The starting design is a 92-residue minibinder that lays three strands and its second helix against SsrA-binding protein from a Chloroflexota bacterium.

Target sequence: MTFARNRKAYYDYEILDKFEAGIVLNGPEIKSIRNSNLSIAESRVLVNKGEAWLVGCHVAEYKFDSNTEAYDPIRDRKLLLHKKQIEKLSGARTQKGLTIVPLSVYMKRNFIKIEIALARGKKKYDKRASIKEKDSNRSISRVLKSKNK

Starting binder: SEEYVAFAIYLEGVKFKSKEDVKKFFEKFVERLKEKGIEAEIKDLEIEMEKKGKGDLAYPAAAIALIEYKGNWEEVEEIFLDFLEEYKEENR

Modelled complex:
């Protein structure tokens, strides 16, 4: 069962590699995700100090719980990956024009999982692969900035 | 590495008599982790019981355990899946 898909990612990026990760969630978040009350299209995965984090993922507050809890719908969430996968993502992230984006959130067996992708902005890496540095739009260094912000 | 793990339990076709039985299920799982040398503790346990179709037994609408443990998250997931399968066999 799939709870969210980032279909826009396939139009914005060349998908280079895919990884399945766990997500560290709290109870209210799990309840909302089970109802597909989340948005992943604006989120990214950051790798820092050997850890991978999902940043900017909005999980709506589950309104049938207490409203006295300090709920943060946009909190950073740790991802669970094998050490070798984190190392691969960390090494790749140092290259210009590469980013890590979520593709989907789904139930696998009894666990909520997220598929993430190592991705390249199409303009930068399409041009790098075919023309090296000599294409007509040297704004390639502005990878991922199709909307300016 | 030390990691918090939240388990979302979606148990279709597996019923429990009460919230207490769901709690005991997770307590036994933690005991299983300890038997395998994995330090573990239930940090939080949320259980919503829901009737479906019968009225004499309930499914958890959500059964969520936040378990703190020291070890490999993938191994803990495998142990849980084995434990759940044993429970299903014993309680069909």

The binder's strands meet the target helix bearing Ile30, Lys31 and Arg34, while its helix covers target Leu80 to His82 and Arg109 to Lys113. All structures and binding outcomes here are computed, and none has been tested experimentally.

## Trial 1

Do aspartate in place of Glu3, phenylalanine in place of Ala6, leucine in place of Tyr10 and arginine in place of Glu77 push predicted affinity up or down? Down, sharply.

No reliable pose emerges. Tyr10 rests on target Arg34, and Glu77 pairs with target Lys113, which arginine would probably repel. The starting design stays.

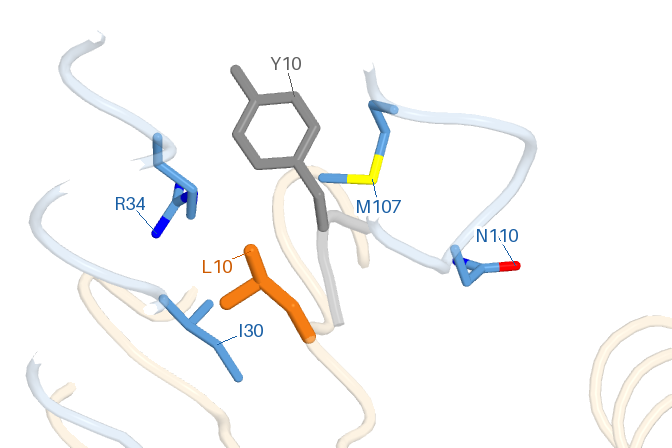
Leucine in place of Tyr10, overlaid on the earlier pose near target Arg34 and Asn110, with old side chain gray, new orange and target blue. Throughout, dashed lines are the polar contacts of just the one model drawn; only those that persist from model to model count as bonds in the text.

## Trial 2

With glycine in place of Ala62 and glutamine in place of Phe80, is the binder predicted to bind more strongly? No, it appears weaker.

Its placement becomes uncertain. Ala62 only grazes target Arg34, but Phe80 lies against target Asn110 and Phe111. Losing that ring may cost packing, and glycine may loosen the third strand.

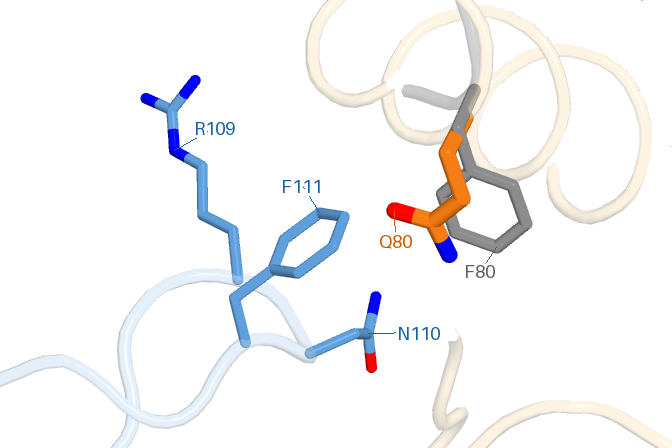
Glutamine in place of Phe80, beside target Asn110 and Phe111.

## Trial 3

Can a variant with aspartate in place of Glu46 and serine in place of Ala62 out-bind the starting design? Yes, it is predicted to.

On the second strand, the shorter Asp46 keeps the salt bridge to target Lys31 without sitting close to target Asp65, perhaps easing repulsion. Ser62 makes no lasting contact. Both mutations carry forward.

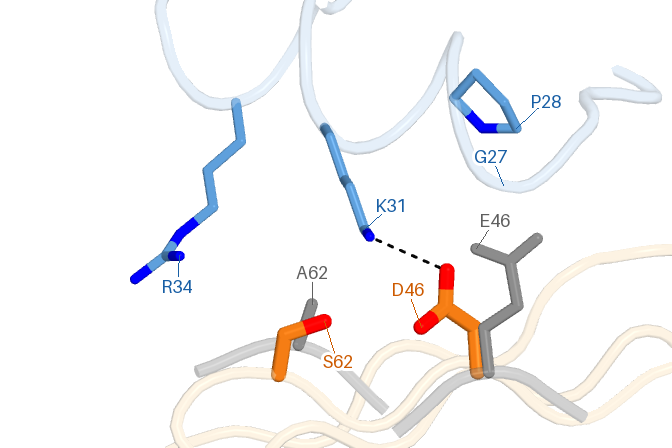
Aspartate in place of Glu46 and serine in place of Ala62, near target Lys31 and Arg34.

## Trial 4

Do valine in place of Ala8 and isoleucine in place of Phe80 make a stronger binder? No, a much weaker one is predicted.

The model finds no convincing pose. Ala8 fits against target Ile30, where valine may be crowded, and isoleucine cannot offer target Phe111 a flat ring.

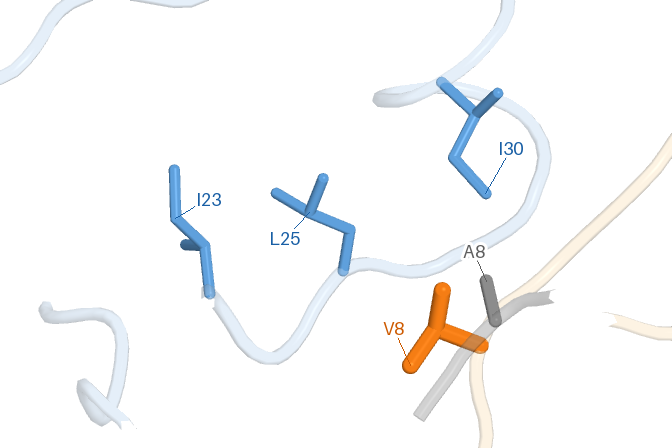
Valine in place of Ala8, near target Ile23, Leu25 and Ile30.

## Trial 5

What would you anticipate from lysine in place of Glu48, glutamine in place of Glu77 and methionine in place of Leu81? A steep decline in predicted binding.

Glu48 and Glu77 form salt bridges with target Lys31 and Lys113, while Leu81 touches target Arg109 and Phe111. The variant has no dependable pose, plausibly because both acids are gone.

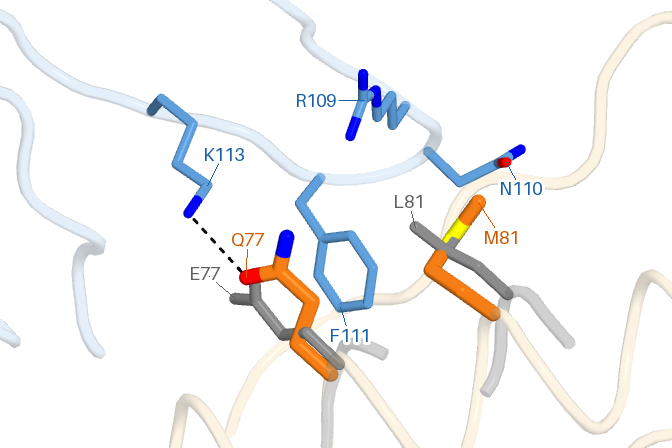
Methionine in place of Leu81 and glutamine in place of Glu77, near target Arg109, Phe111 and Lys113.

## Trial 6

Is predicted binding better, worse or tied with leucine in place of Phe7, alanine in place of Ser62, aspartate in place of Glu78 and lysine in place of Glu90? Better.

Leu7 takes over the contact with target Phe111, Ala62 brushes target Arg34, and the other two have no steady partner. These contacts do not explain the gain. All four mutations are kept.

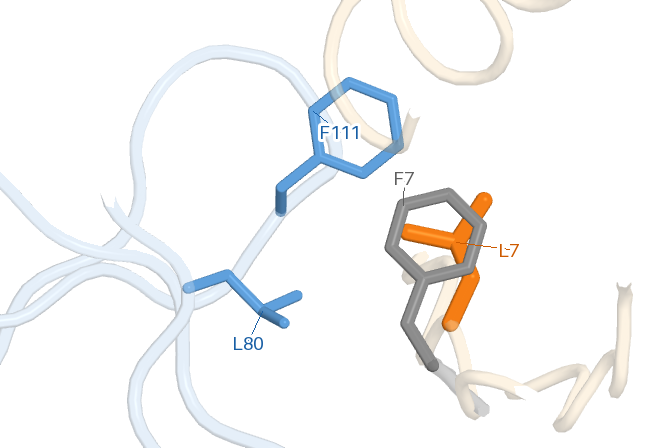
Leucine in place of Phe7, beside target Leu80 and Phe111.

## Trial 7

Which way does predicted affinity move with phenylalanine in place of Tyr10, leucine in place of Asp46, arginine in place of Glu48 and leucine in place of Phe80? Far down.

No pose is trustworthy. The mutations remove the Tyr10 hydroxyl, the Phe80 ring and the acids paired with target Lys31 and Arg34, so several losses may add up.

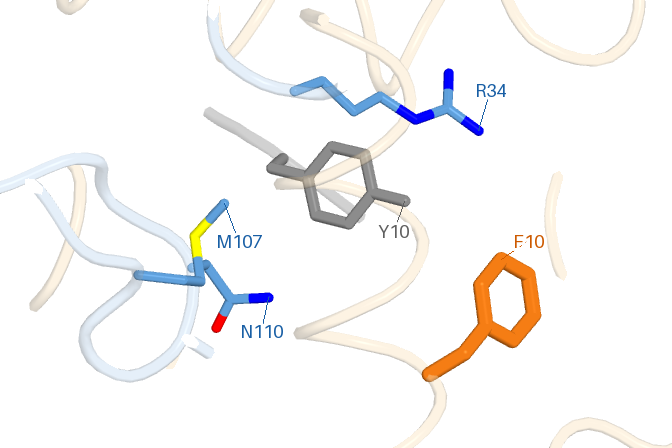
Phenylalanine in place of Tyr10, overlaid on the earlier pose near target Arg34, Met107 and Asn110.

## Trial 8

Are aspartate in place of Leu11 and leucine in place of Phe80 predicted to strengthen binding? No, it appears far weaker.

Again the binder cannot be placed reliably. Leu11 only skims target Asn110, though a charge there could disturb the first strand. Leucine may also cover target Phe111 less well than Phe80 does.

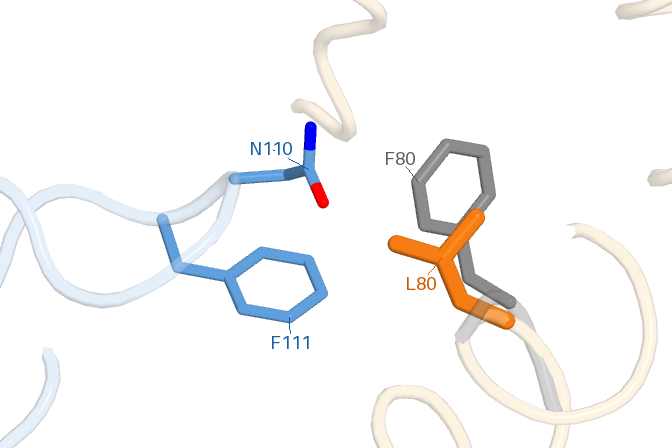
Leucine in place of Phe80, overlaid on the earlier pose beside target Asn110 and Phe111.

## Trial 9

Can valine in place of Ile64, histidine in place of Trp73 and glutamate in place of Lys90 beat the best design so far? No, the prediction falls far short.

Val64 still meets target Ile30, and position 90 stays out of contact. Trp73 spans target Leu80, Leu81 and His82, whereas histidine reaches only Leu80, a loss that may contribute.

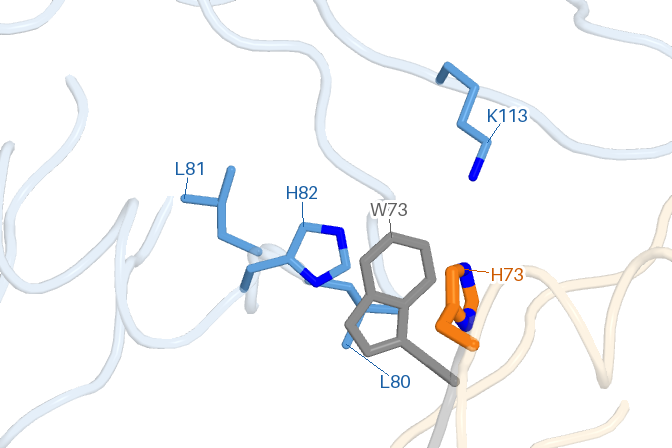
Histidine in place of Trp73, near target Leu80, Leu81 and His82.

## Trial 10

Is the binder stronger with alanine in place of Pro60, methionine in place of Ile64 and lysine in place of Glu68? Yes, stronger in the prediction.

The pose shifts. Position 64 leaves target Ile30 for Val24 and Leu25, while Ala60 and Lys68 have no steady contact. Binder Tyr10 loses its backbone pairing with target Asn110, but binder Ala8 gains one with target Ile112, and binder Tyr4 and Ala6 settle on target Leu80. Flexible methionine may favor this fit, though its effect is not isolated. All three carry forward.

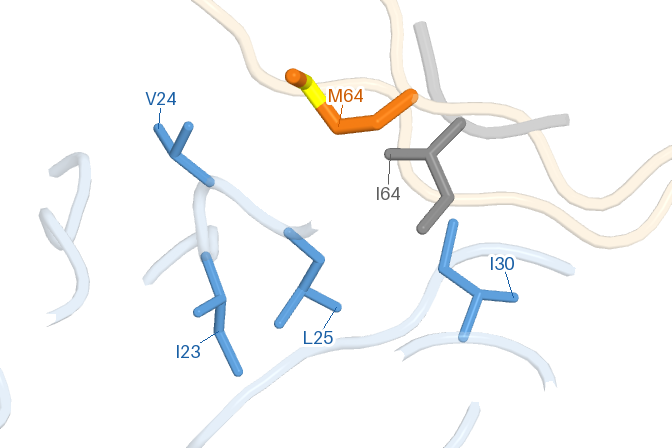
Methionine in place of Ile64, with the old binder overlaid on the new pose, near target Val24, Leu25 and Ile30.

## Trial 11

What would you expect from glutamate in place of Asp46 and arginine in place of Glu77? A large decline in predicted binding.

No credible pose remains. Asp46 now lies on target Asn26 and hydrogen-bonds to the target's Gly27 backbone, a fit that a longer chain may spoil. Arg77 again sets a positive charge opposite target Lys113.

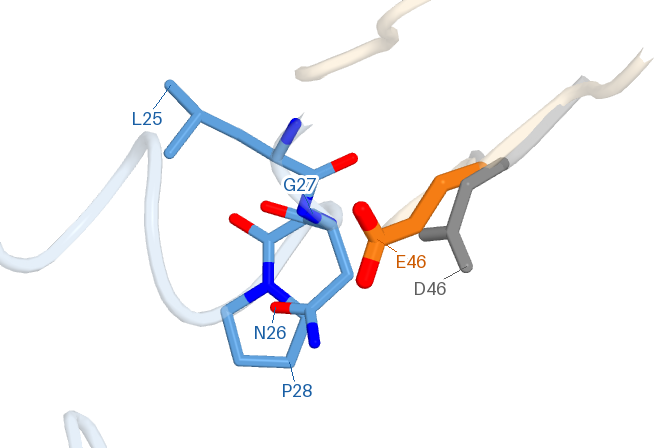
Glutamate in place of Asp46, overlaid on the earlier pose near target Asn26 and Gly27.

## Trial 12

Would you tag arginine in place of Glu48 with aspartate in place of Glu77 as better, worse or a tie? Much worse, by prediction.

The pose is unresolved. Glu48 lies along target Gly27 and Pro28 and pairs with target Lys31, which arginine would likely repel. Asp77 keeps its charge but may not reach target Lys113.

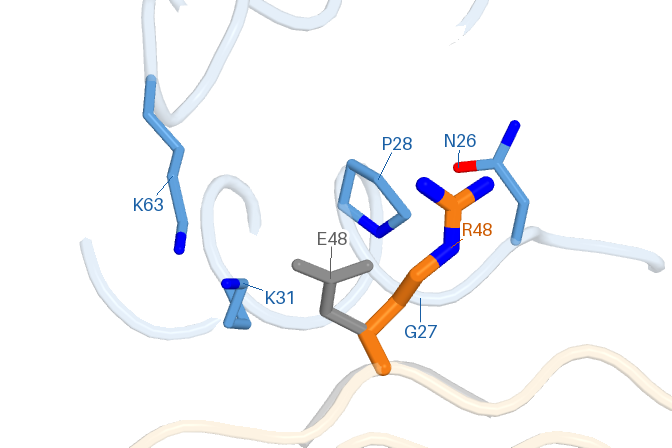
Arginine in place of Glu48, overlaid on the earlier pose near target Gly27, Pro28 and Lys31.

## Trial 13

Do tryptophan in place of Tyr10 and tyrosine in place of Trp73 raise or lower predicted affinity? They lower it.

Trp10 stays on target Arg34 and adds backbone bonding to target Asn110, but Tyr73 holds only target His82, releasing target Leu80 and Leu81. Binder Glu48 also nears target Asp65, and binder Glu50 leaves target Lys31. These costs may outweigh the gain.

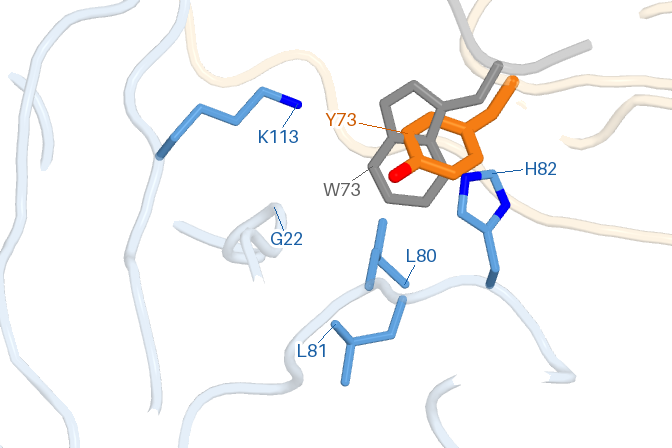
Tyrosine in place of Trp73, near target Leu80, Leu81 and His82.

## Trial 14

Is stronger binding predicted with tyrosine in place of Ala6, serine in place of Ala8, alanine in place of Ile9 and tyrosine in place of Trp73? No, it appears comparable.

Tyr6 trades target Leu80 for Val24, Ser8 trades the target's Ile112 backbone for that of Leu25, and Ala9 keeps target Phe111 but loses Asn110. Tyr73 gives up target His82 and hydrogen-bonds to the target's Leu80 backbone. The exchanges seem to cancel, and none is kept.

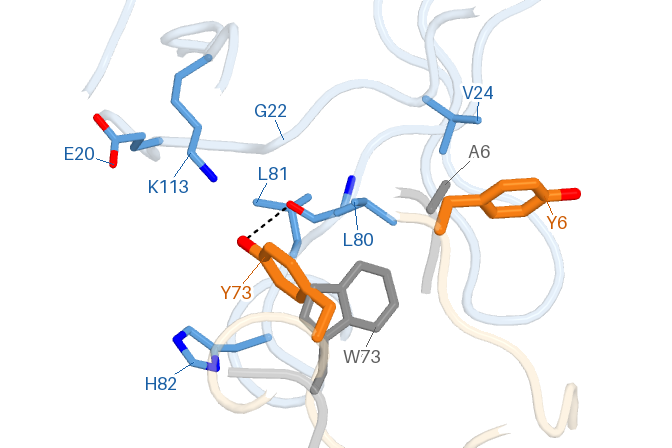
Tyrosines in place of Trp73 and Ala6, with the old binder overlaid on the new pose, near target Val24, Leu80 and His82.

## Trial 15

Can glutamine in place of Tyr10 and asparagine in place of Met64 outdo the best design so far? No, they are predicted to fall well short.

Gln10 still touches target Arg34. Asn64 hydrogen-bonds to the target's Leu25 backbone but loses target Val24, and binder Ala6 slips off target Leu80. Small polar groups probably replace the lost packing poorly.

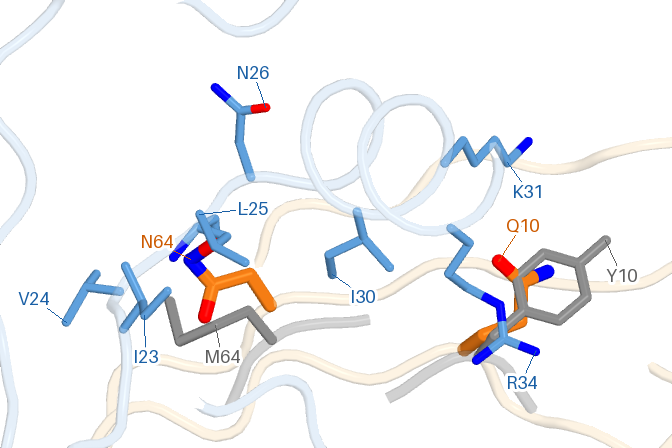
Asparagine in place of Met64 and glutamine in place of Tyr10, near target Val24, Leu25 and Arg34.

## Trial 16

Do aspartate in place of Glu3 and glutamine in place of Trp73 give a stronger binder? Yes, stronger as modeled.

Asp3 turns a glancing contact with target His82 into a hydrogen bond. Gln73 keeps only His82, but binder Leu66 now covers target Leu80, and binder Glu77 gains a salt bridge to target Arg109. These additions may more than replace the tryptophan's packing. Both mutations are kept.

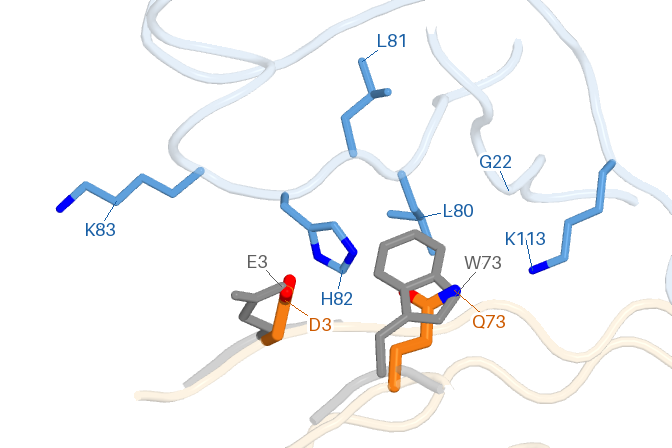
Glutamine in place of Trp73 and aspartate in place of Glu3, near target Leu80, His82 and Lys83.

## What this target wants

The design from trial 16 is the overall best, with a confidently modeled interface and much stronger predicted binding than the start.

Final binder: SEDYVALAIYLEGVKFKSKEDVKKFFEKFVERLKEKGIEAEIKDLDIEMEKKGKGDLAYAAAAMALIKYKGNQEEVEDIFLDFLEEYKEKNR

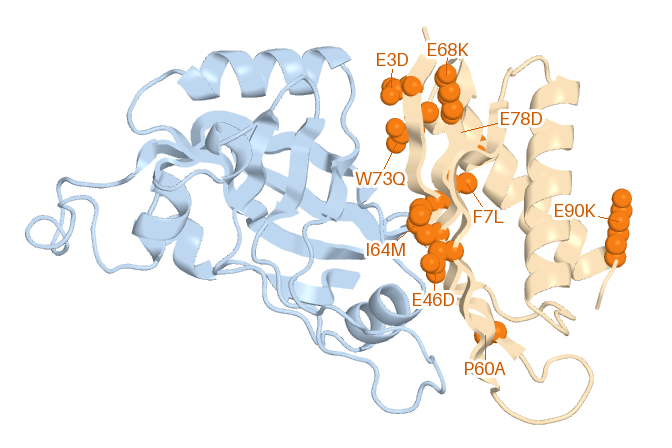
The final complex, with target pale blue, binder pale orange and side chains differing from the start as orange spheres.

The predictions favor acids facing the target's basic residues: binder Glu48 at Lys31, Glu77 at Arg109 and Lys113, and Asp78 at Arg109. Short aspartates suit binder position 46, by the target's Gly27 backbone, and position 3, by target His82.

They also favor nonpolar cover: binder Leu7, Ile9, Phe80 and Leu81 around target Phe111; Tyr4, Ala6 and Leu66 on target Leu80; and Met64 on target Val24 and Leu25. Binder Tyr10 rests on target Arg34, and Ala8 pairs with the target's Ile112 backbone. Position 73 can be polar when other residues cover target Leu80.

The predictions argue against positive charge at binder position 48 or 77, replacing Phe80 or Tyr10, and shortening the side chain at 64. Every trial combines mutations, so these preferences are inferred from recurring patterns, and none is established singly.